The target is the BolA-like protein from Thiotrichales.

Target sequence: MTKEQLKDILENSLKNCSADVQSDDNVHFSATIIAEEFNDMPSKVKRQQLVYSKINKYILSGELHAIAMKTIATNEVK

Starting nanobody, numbered sequentially along its chain: EVQLVESGGGLVQAGGSLRLSCAASGFTSSYYVDGWYRQAPGKQRVVVASIDNGGSTYYANSVKGRFTISRDNAKNTVYLQMNSLKPEDTAVYYCARLDFYGEGSYSSWGQGTQVTVSS

Predicted starting complex, target first:
């Protein structure tokens, strides 16, 4: 999996989503995820659970080994 | 940290069955994946089956219909039921847990258990 593929997956899985995905090795990823769905989710854990529910098939298959995420609601962006 | 203890390996004739167990102890993250991996001599370790804490599963094509992964949450234990075993299934089987805690992830591995399938 490439960082471009993961960006596309995230942005297509969440409404009004912008994802900045970084990886030096296409095995370990970090993503800053801005999404409208987070506006109703003050809990970081719930936001993270939502993201995991959208990408779990890639984690299960081993295509996505490790991800660190920051989850930001659109109403939290200046 | 998660500690993982595997059991259930051994020698079995082709067509036979084995059940592997992996007991987990320690901290649990909000999202995690338990899996069975195998490594045959001279080959890379590959995923055989996996299950997340929500119950979603994955099976490698070579084991679909023969192997079943399951989880007993009360015992914090993951099982791999292996039916219709073939000599090609001979490998060291490892259980692993991948913990995802938002701003990071962590993997824990068992020591491995030998499965040998004779013709």
């Amino acid at each position: 999996m490439t960082k471009e593929q993961l960006k596309d997956i995230l942005e297509n899985s969440l409404k009004n989503c912008s994802a900045d995905v970084q990886s030096d090795d296409n095995v370990h990823f970090s993503a800053t995820i801005i999404a409208e769905e987070f506006n109703d989710m003050p809990s970081k854990v719930k936001r993270q659970q939502l993201v995991y529910s959208k990408i779990n098939k890639y984690i299960l298959s081993g295509e996505l080994h490790a991800i660190a995420m920051k989850t930001i609601a659109t109403n939290e962006v200046k | 940290e998660v500690q993982l203890v595997e059991s259930g390996g051994g020698l079995v004739q082709a067509g036979g069955s084995l059940r592997l167990s992996c007991a987990a102890s320690g901290f649990t993250s909000s999202y995690y994946v338990d899996g069975w991996y195998r490594q045959a001599p001279g080959k890379q370790r590959v995923v055989v089956a996996s299950i997340d804490n929500g119950g979603s599963t994955y099976y490698a094509n070579s084991v679909k219909g023969r192997f079943t992964i399951s989880r007993d949450n009360a015992k914090n234990t993951v099982y791999l039921q292996m039916n219709s075993l073939k000599p090609e299934d001979t490998a060291v089987y490892y259980c692993a847990r991948l913990d995802f805690y938002g701003e990071g992830s962590y993997s824990s591995w068992g020591q491995g258990t030998q499965v040998t399938v004779s013709s």

All structures and binding effects described here are computed, not measured.

True or false: G102A, at a CDR3 glycine whose backbone hydrogen-bonds to target Y52 and M69, weakens the binder. False; predicted binding barely shifts. The alanine keeps only the M69 bond, while binder L98 settles against target H65, perhaps compensating. The starting design remains the parent, the design each variant is built on until one improves on it.

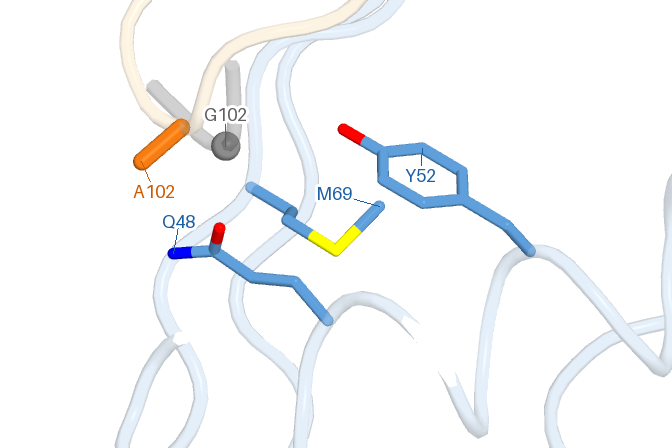
G102A beside target Q48, Y52 and M69, with the old side chain gray, the new one orange and target residues blue. Each close-up shows one of several predicted models, with close polar atoms joined by dashes; the description keeps to bonds found in a majority of the models.

Would S50Y+Y58K+L98F hurt how this binder sticks? Binder S50 touches target L60 and hydrogen-bonds to its backbone, Y58 lies against target L60 and S61, and L98 grazes target H65. Yes, it is predicted to hurt badly. No reliable binding pose emerges; crowding at position 50 or losing the ring at 58 could disrupt the fit around L60.

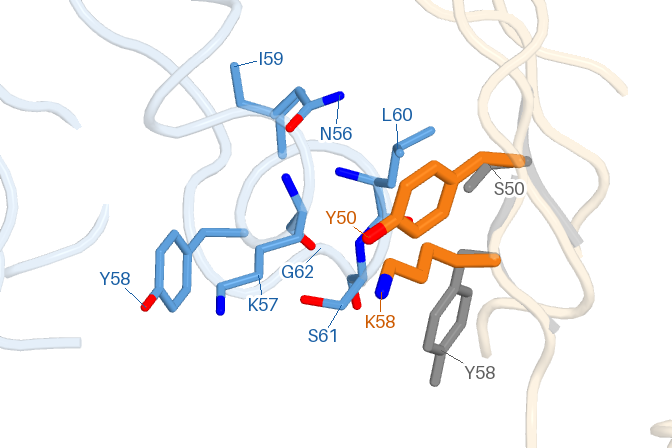
S50Y and Y58K, laid onto the parent's pose, near target I59, L60 and S61.

Would the Y58L+F100I variant loosen the binder's grip? It replaces the rings covering target L60 and S61 (Y58) and target Y52, I59 and I67 (F100). Yes, modelled binding is far weaker, with no dependable pose. Both replacements are hydrophobic, which suggests that aromatic size or shape matters at one site or both.

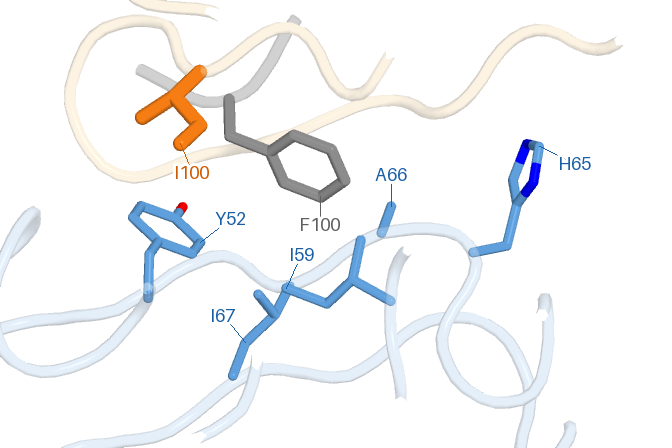
F100I near target Y52, I59 and I67.

Is L98R, at a CDR3 leucine that only brushes target H65, deleterious to binding? No; it is predicted to be advantageous, and this variant becomes the parent. The arginine hydrogen-bonds to the backbone of target I59, L64 and H65. Its long side chain probably reaches carbonyls that leucine cannot bond to, outweighing the lost contacts of binder V33 with target I59 and binder F100 with target I67.

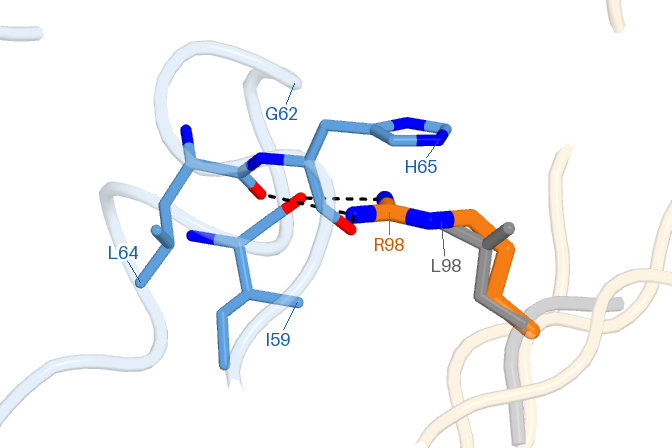
L98R with target I59, G62, L64 and H65.

True or false: I51V+Y58L weakens binding, given that CDR2 residue I51 skims target L60 and Y58 rests on target L60 and S61. True, the predicted loss is large, and no trustworthy pose remains. Y58L recurs in a much weaker variant, hinting that the ring matters, though the substitution is not isolated.

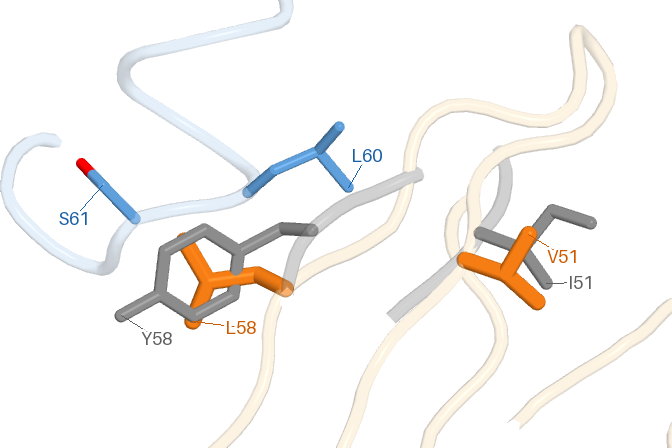
Y58L and I51V near target L60 and S61.

Would G54F+S105Y hurt the binder's hold? G54 in CDR2 has no stable contact, and S105 in CDR3 just reaches target A66 and I67. No, it is expected to help, and both substitutions join the parent. F54 lies against target Y52 and S53, while Y105 covers target H28, A66, I67 and A68. Binder S30, D52 and R98 also gain contacts, with target Q49, L60 and I59 respectively. Either ring may help by burying surface that a small residue leaves open.

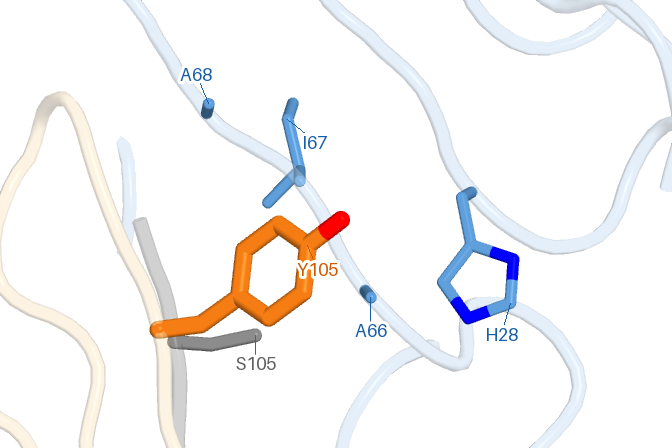
S105Y with target H28, A66, I67 and A68.

Would the E103Y variant, replacing a CDR3 glutamate that leans on target K70, hurt the binder's grip? Yes, computed binding weakens. The tyrosine only grazes target K44, A68 and M69; binder F100 loses target I67, and Y105 loses I67 and A68. An acid plausibly suits the nearby lysine, and the ring may displace the loop.

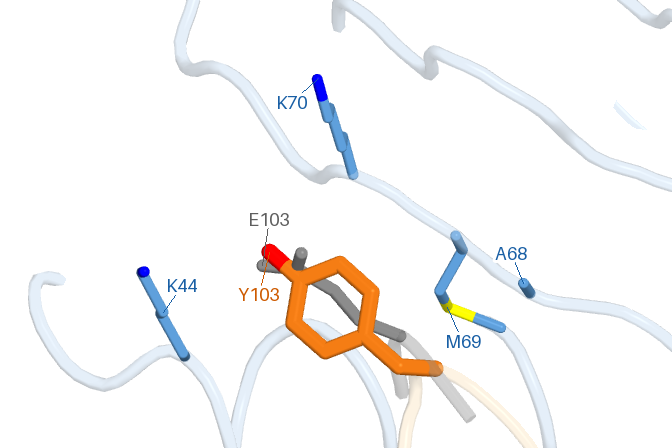
E103Y among target K44, A68, M69 and K70.

Is S30D+S107D deleterious, when the backbone of CDR1 residue S30 bonds to target Q49 and CDR3 residue S107 has no lasting contact? Yes, severely so in the prediction. D30 keeps the bond and meets target V45, while D107 stays unengaged. Binder R98, however, loses its hold on target I59 and L64, possibly because the new charge at 107 draws it away.

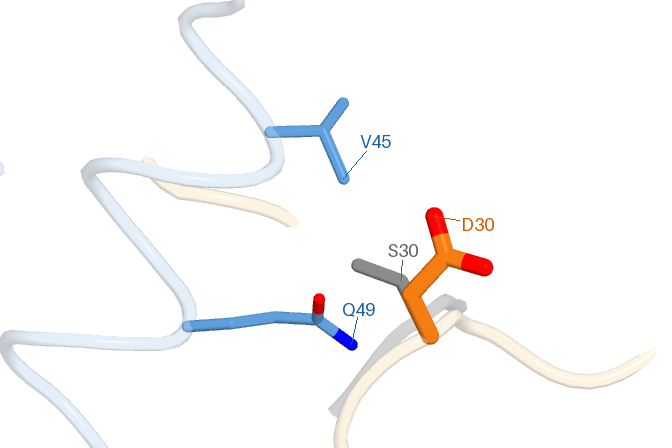
S30D beside target V45 and Q49.

True or false: Y31W+G104F makes a weaker binder. Y31 in CDR1 sits against target Y52 and I59, and G104 in CDR3 skims target I67 and A68. True, it is predicted to be much weaker. W31 touches target Y52 and S53, leaving I59, and F104 merely brushes A68. Despite gains elsewhere, binder S30, D52 and F54 lose contacts, suggesting that the added bulk disturbs the surrounding fit.

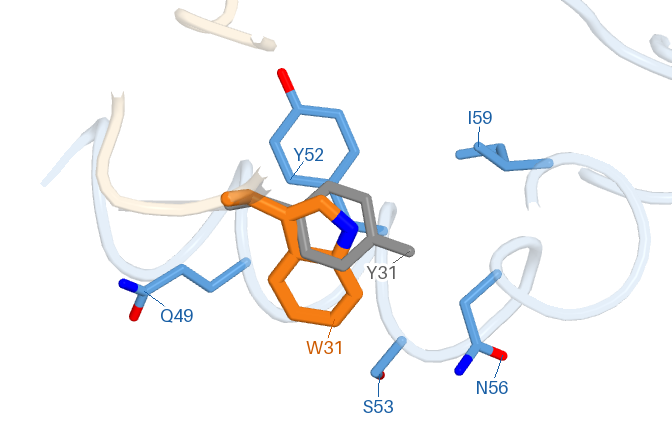
Y31W near target Y52, S53 and I59.

Would S29F+S30D hurt how the binder sticks, given that S29 has no steady partner and S30 bonds through its backbone to target Q49? No, the prediction shows no real effect, and the parent stays. F29 finds no partner either. D30 adds contact with target V45 and keeps the Q49 bond, which does not use the side chain.

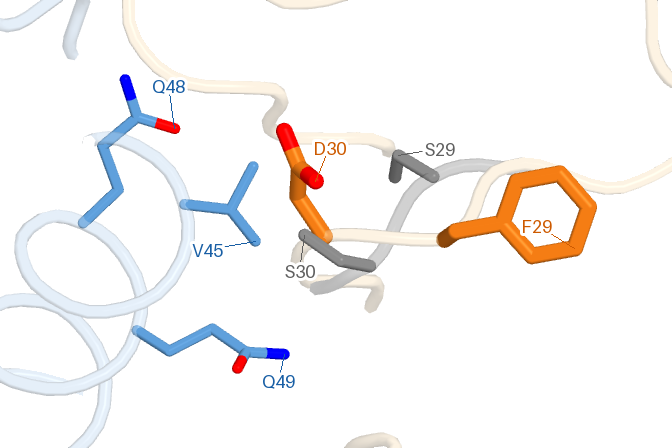
S30D and S29F near target V45, Q48 and Q49.

Would the R98F+Y105K variant hurt the grip? R98 bonds to the target backbone at I59 and L64, and Y105 spans target H28 and A66 through A68. Yes, modelled binding falls sharply. F98 makes no stable contact, and K105 trades the ring's packing for a hydrogen bond to the backbone of target H65. Contacts shift elsewhere too, but losing the arginine's donors and the tyrosine's broad face is the likely cost.

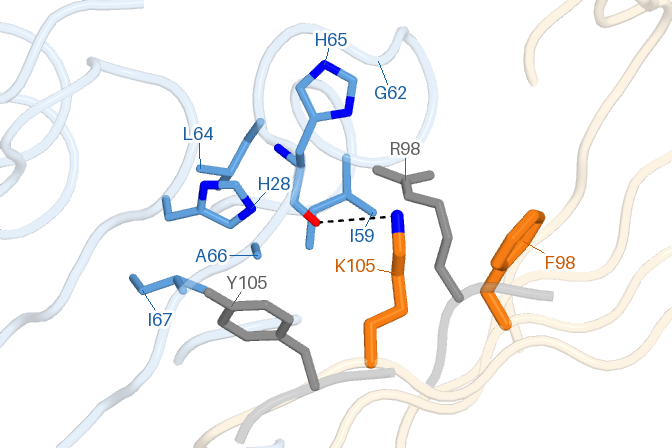
Y105K and R98F with target H28, I59, L64, H65 and A66.

Is S30D+N53T+D99Q deleterious to binding? Of these binder residues, only S30 steadily engages the target, through its backbone bond to Q49. No; the combination is computed to be advantageous and becomes the parent. D30 keeps that bond, and T53 and Q99 make no stable contact, so the contacts do not explain the gain.

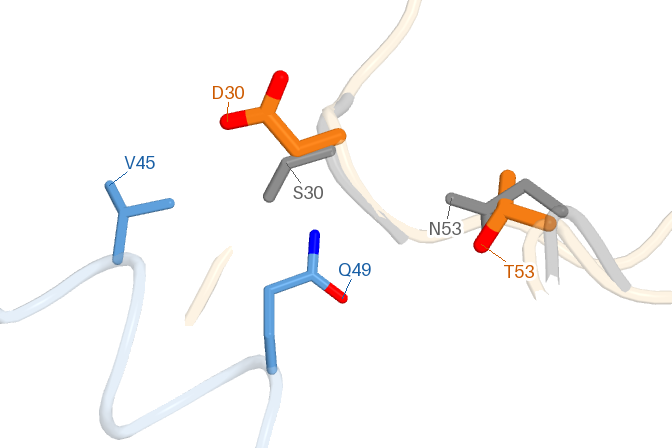
S30D and N53T, shown with target V45 and Q49.

True or false: Y58R+R98Y+F100V weakens the binder. Y58 covers target L60 and S61, R98 bonds to the target backbone at I59, L64 and H65, and F100 nestles among target Y52, I59 and I67. True, predicted binding is far weaker. No credible pose is found, probably because aromatic packing and backbone bonding are disturbed together.

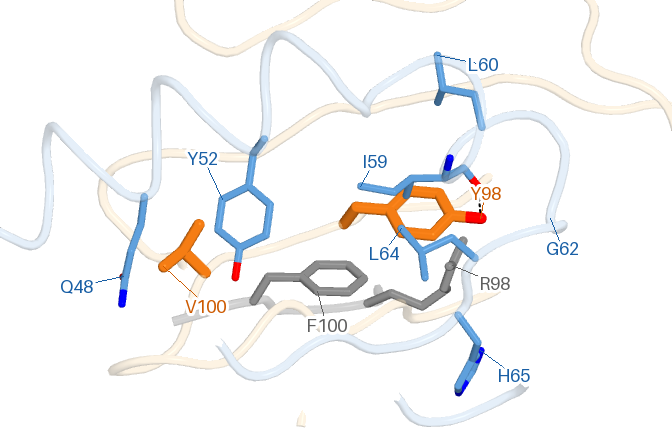
R98Y and F100V near target Y52, I59, L64 and H65.

Would D30G, at the binder residue whose backbone bonds to target Q49, hurt binding? No, little change is expected, and the parent keeps D30. The glycine only skims Q49 and binder F54 loses touch with it, while binder V33 gains target L60. The Q49 contacts appear to contribute little.

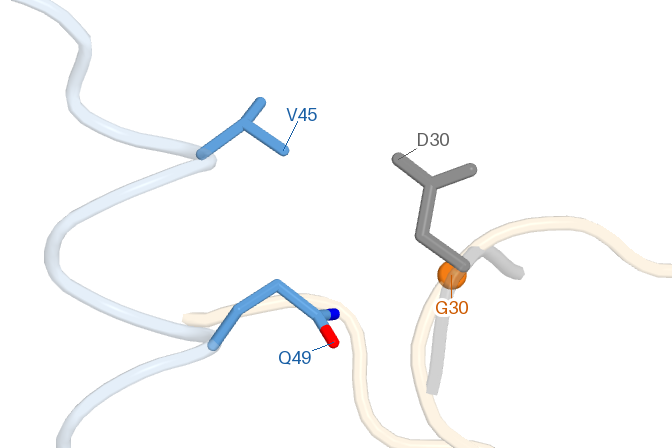
D30G beside target V45 and Q49.

Would the F100E variant, replacing the ring set among target Y52, I59 and I67, hurt the binder's grip? Yes, it is predicted to weaken it greatly. The glutamate hydrogen-bonds to Y52 but gives up the packing, and binder S50, R98 and G102 also lose contacts. A charge seems poorly suited to this largely hydrophobic patch.

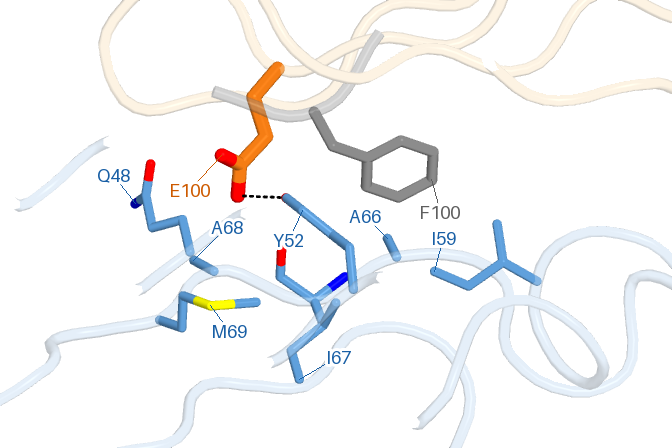
F100E among target Y52, I59 and I67.

Is S50T+S56R deleterious, when these CDR2 serines hydrogen-bond to the backbone of target L60 and to target N56, respectively? Yes, the computed penalty is large. T50 still touches L60 but loses the bond, and R56 leaves N56 and barely reaches target S53. Serine's small size may be what positions these hydroxyls for bonding, though the substitutions cannot be judged separately.

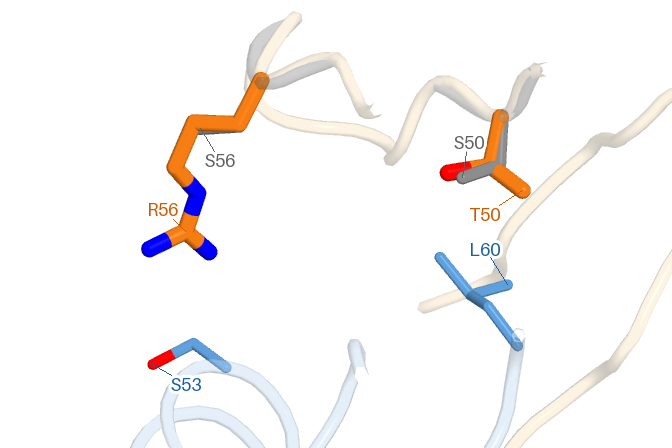
S50T and S56R near target S53 and L60, with the parent laid onto the variant's pose.

True or false: Y31L+S50M+G104M makes a weaker binder. Y31 rests on target Y52 and I59, S50 bonds to target L60, and G104 lightly touches target I67 and A68. True, modelled binding is much poorer, with no reliable pose. Losing the ring at 31, losing the hydroxyl at 50 or crowding position 104 could each contribute.

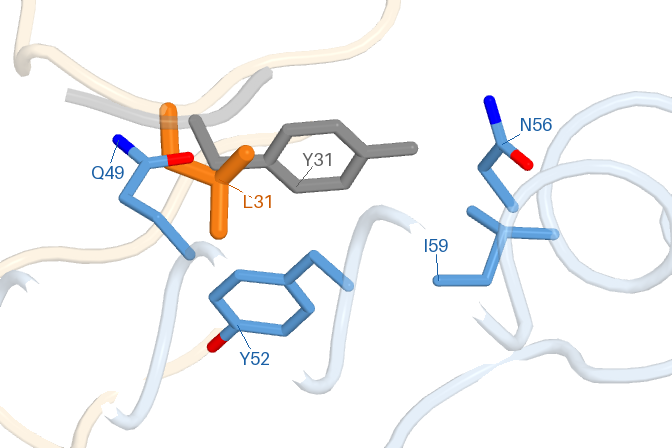
Y31L, laid onto the parent's pose, near target Y52, N56 and I59.

Would D30S hurt how the binder sticks, restoring serine where the aspartate's backbone bonds to target Q49? No, predicted binding holds steady, and the parent is unchanged. S30 only brushes target V45 and Q49. This suggests that the earlier gain from S30D+N53T+D99Q comes from N53T, D99Q or both.

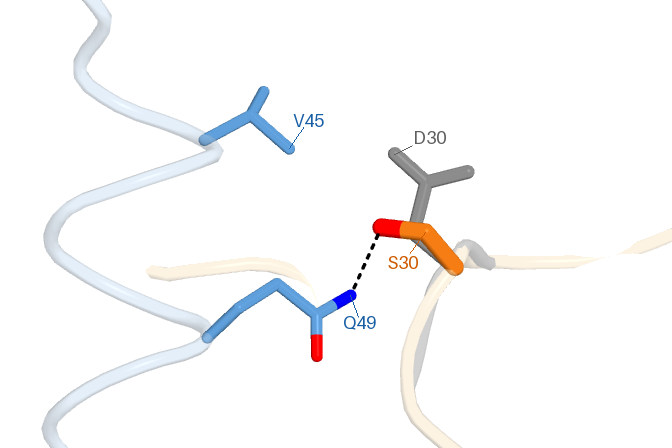
D30S beside target V45 and Q49.

Which design comes out best overall? It carries S30D+N53T+G54F+L98R+D99Q+S105Y and is predicted to bind far better than the starting nanobody, with a confidently modelled interface.

Final sequence: EVQLVESGGGLVQAGGSLRLSCAASGFTSDYYVDGWYRQAPGKQRVVVASIDTFGSTYYANSVKGRFTISRDNAKNTVYLQMNSLKPEDTAVYYCARRQFYGEGYYSSWGQGTQVTVSS

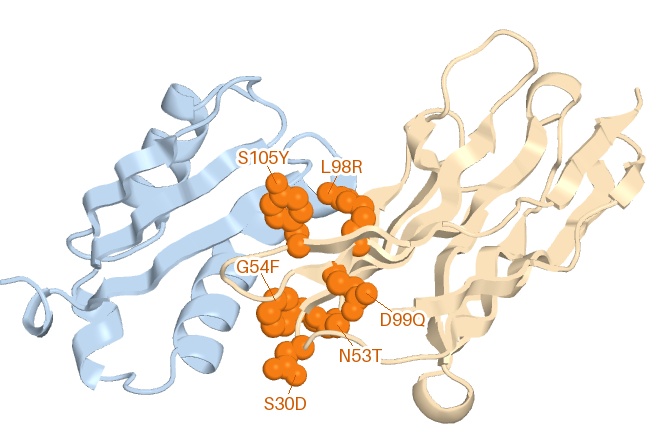
The final complex, with the target pale blue, the binder pale orange and side chains that differ from the start as orange spheres.

What does this target want from a binder? The predictions most directly favor arginine at binder position 98, donating hydrogen bonds to the target backbone at I59, L64 and H65; phenylalanine at 100, against target Y52, I59 and I67; and glutamate over tyrosine at 103, beside target K70. Combined substitutions also support aromatic residues at binder positions 31, 54 and 58 along the target's helical surface, and at 105 over its strands, with serines at 50 and 56 for hydrogen bonding. Binder T53 and Q99 are favored as a pair for no evident reason, while position 30 tolerates serine, aspartate or glycine.

The predictions argue against an acid at binder position 100, and probably at 107. Variants that remove the ring at 58, enlarge the serines at 50 and 56, or replace Y31 while adding bulk at G104 are all expected to bind much more weakly.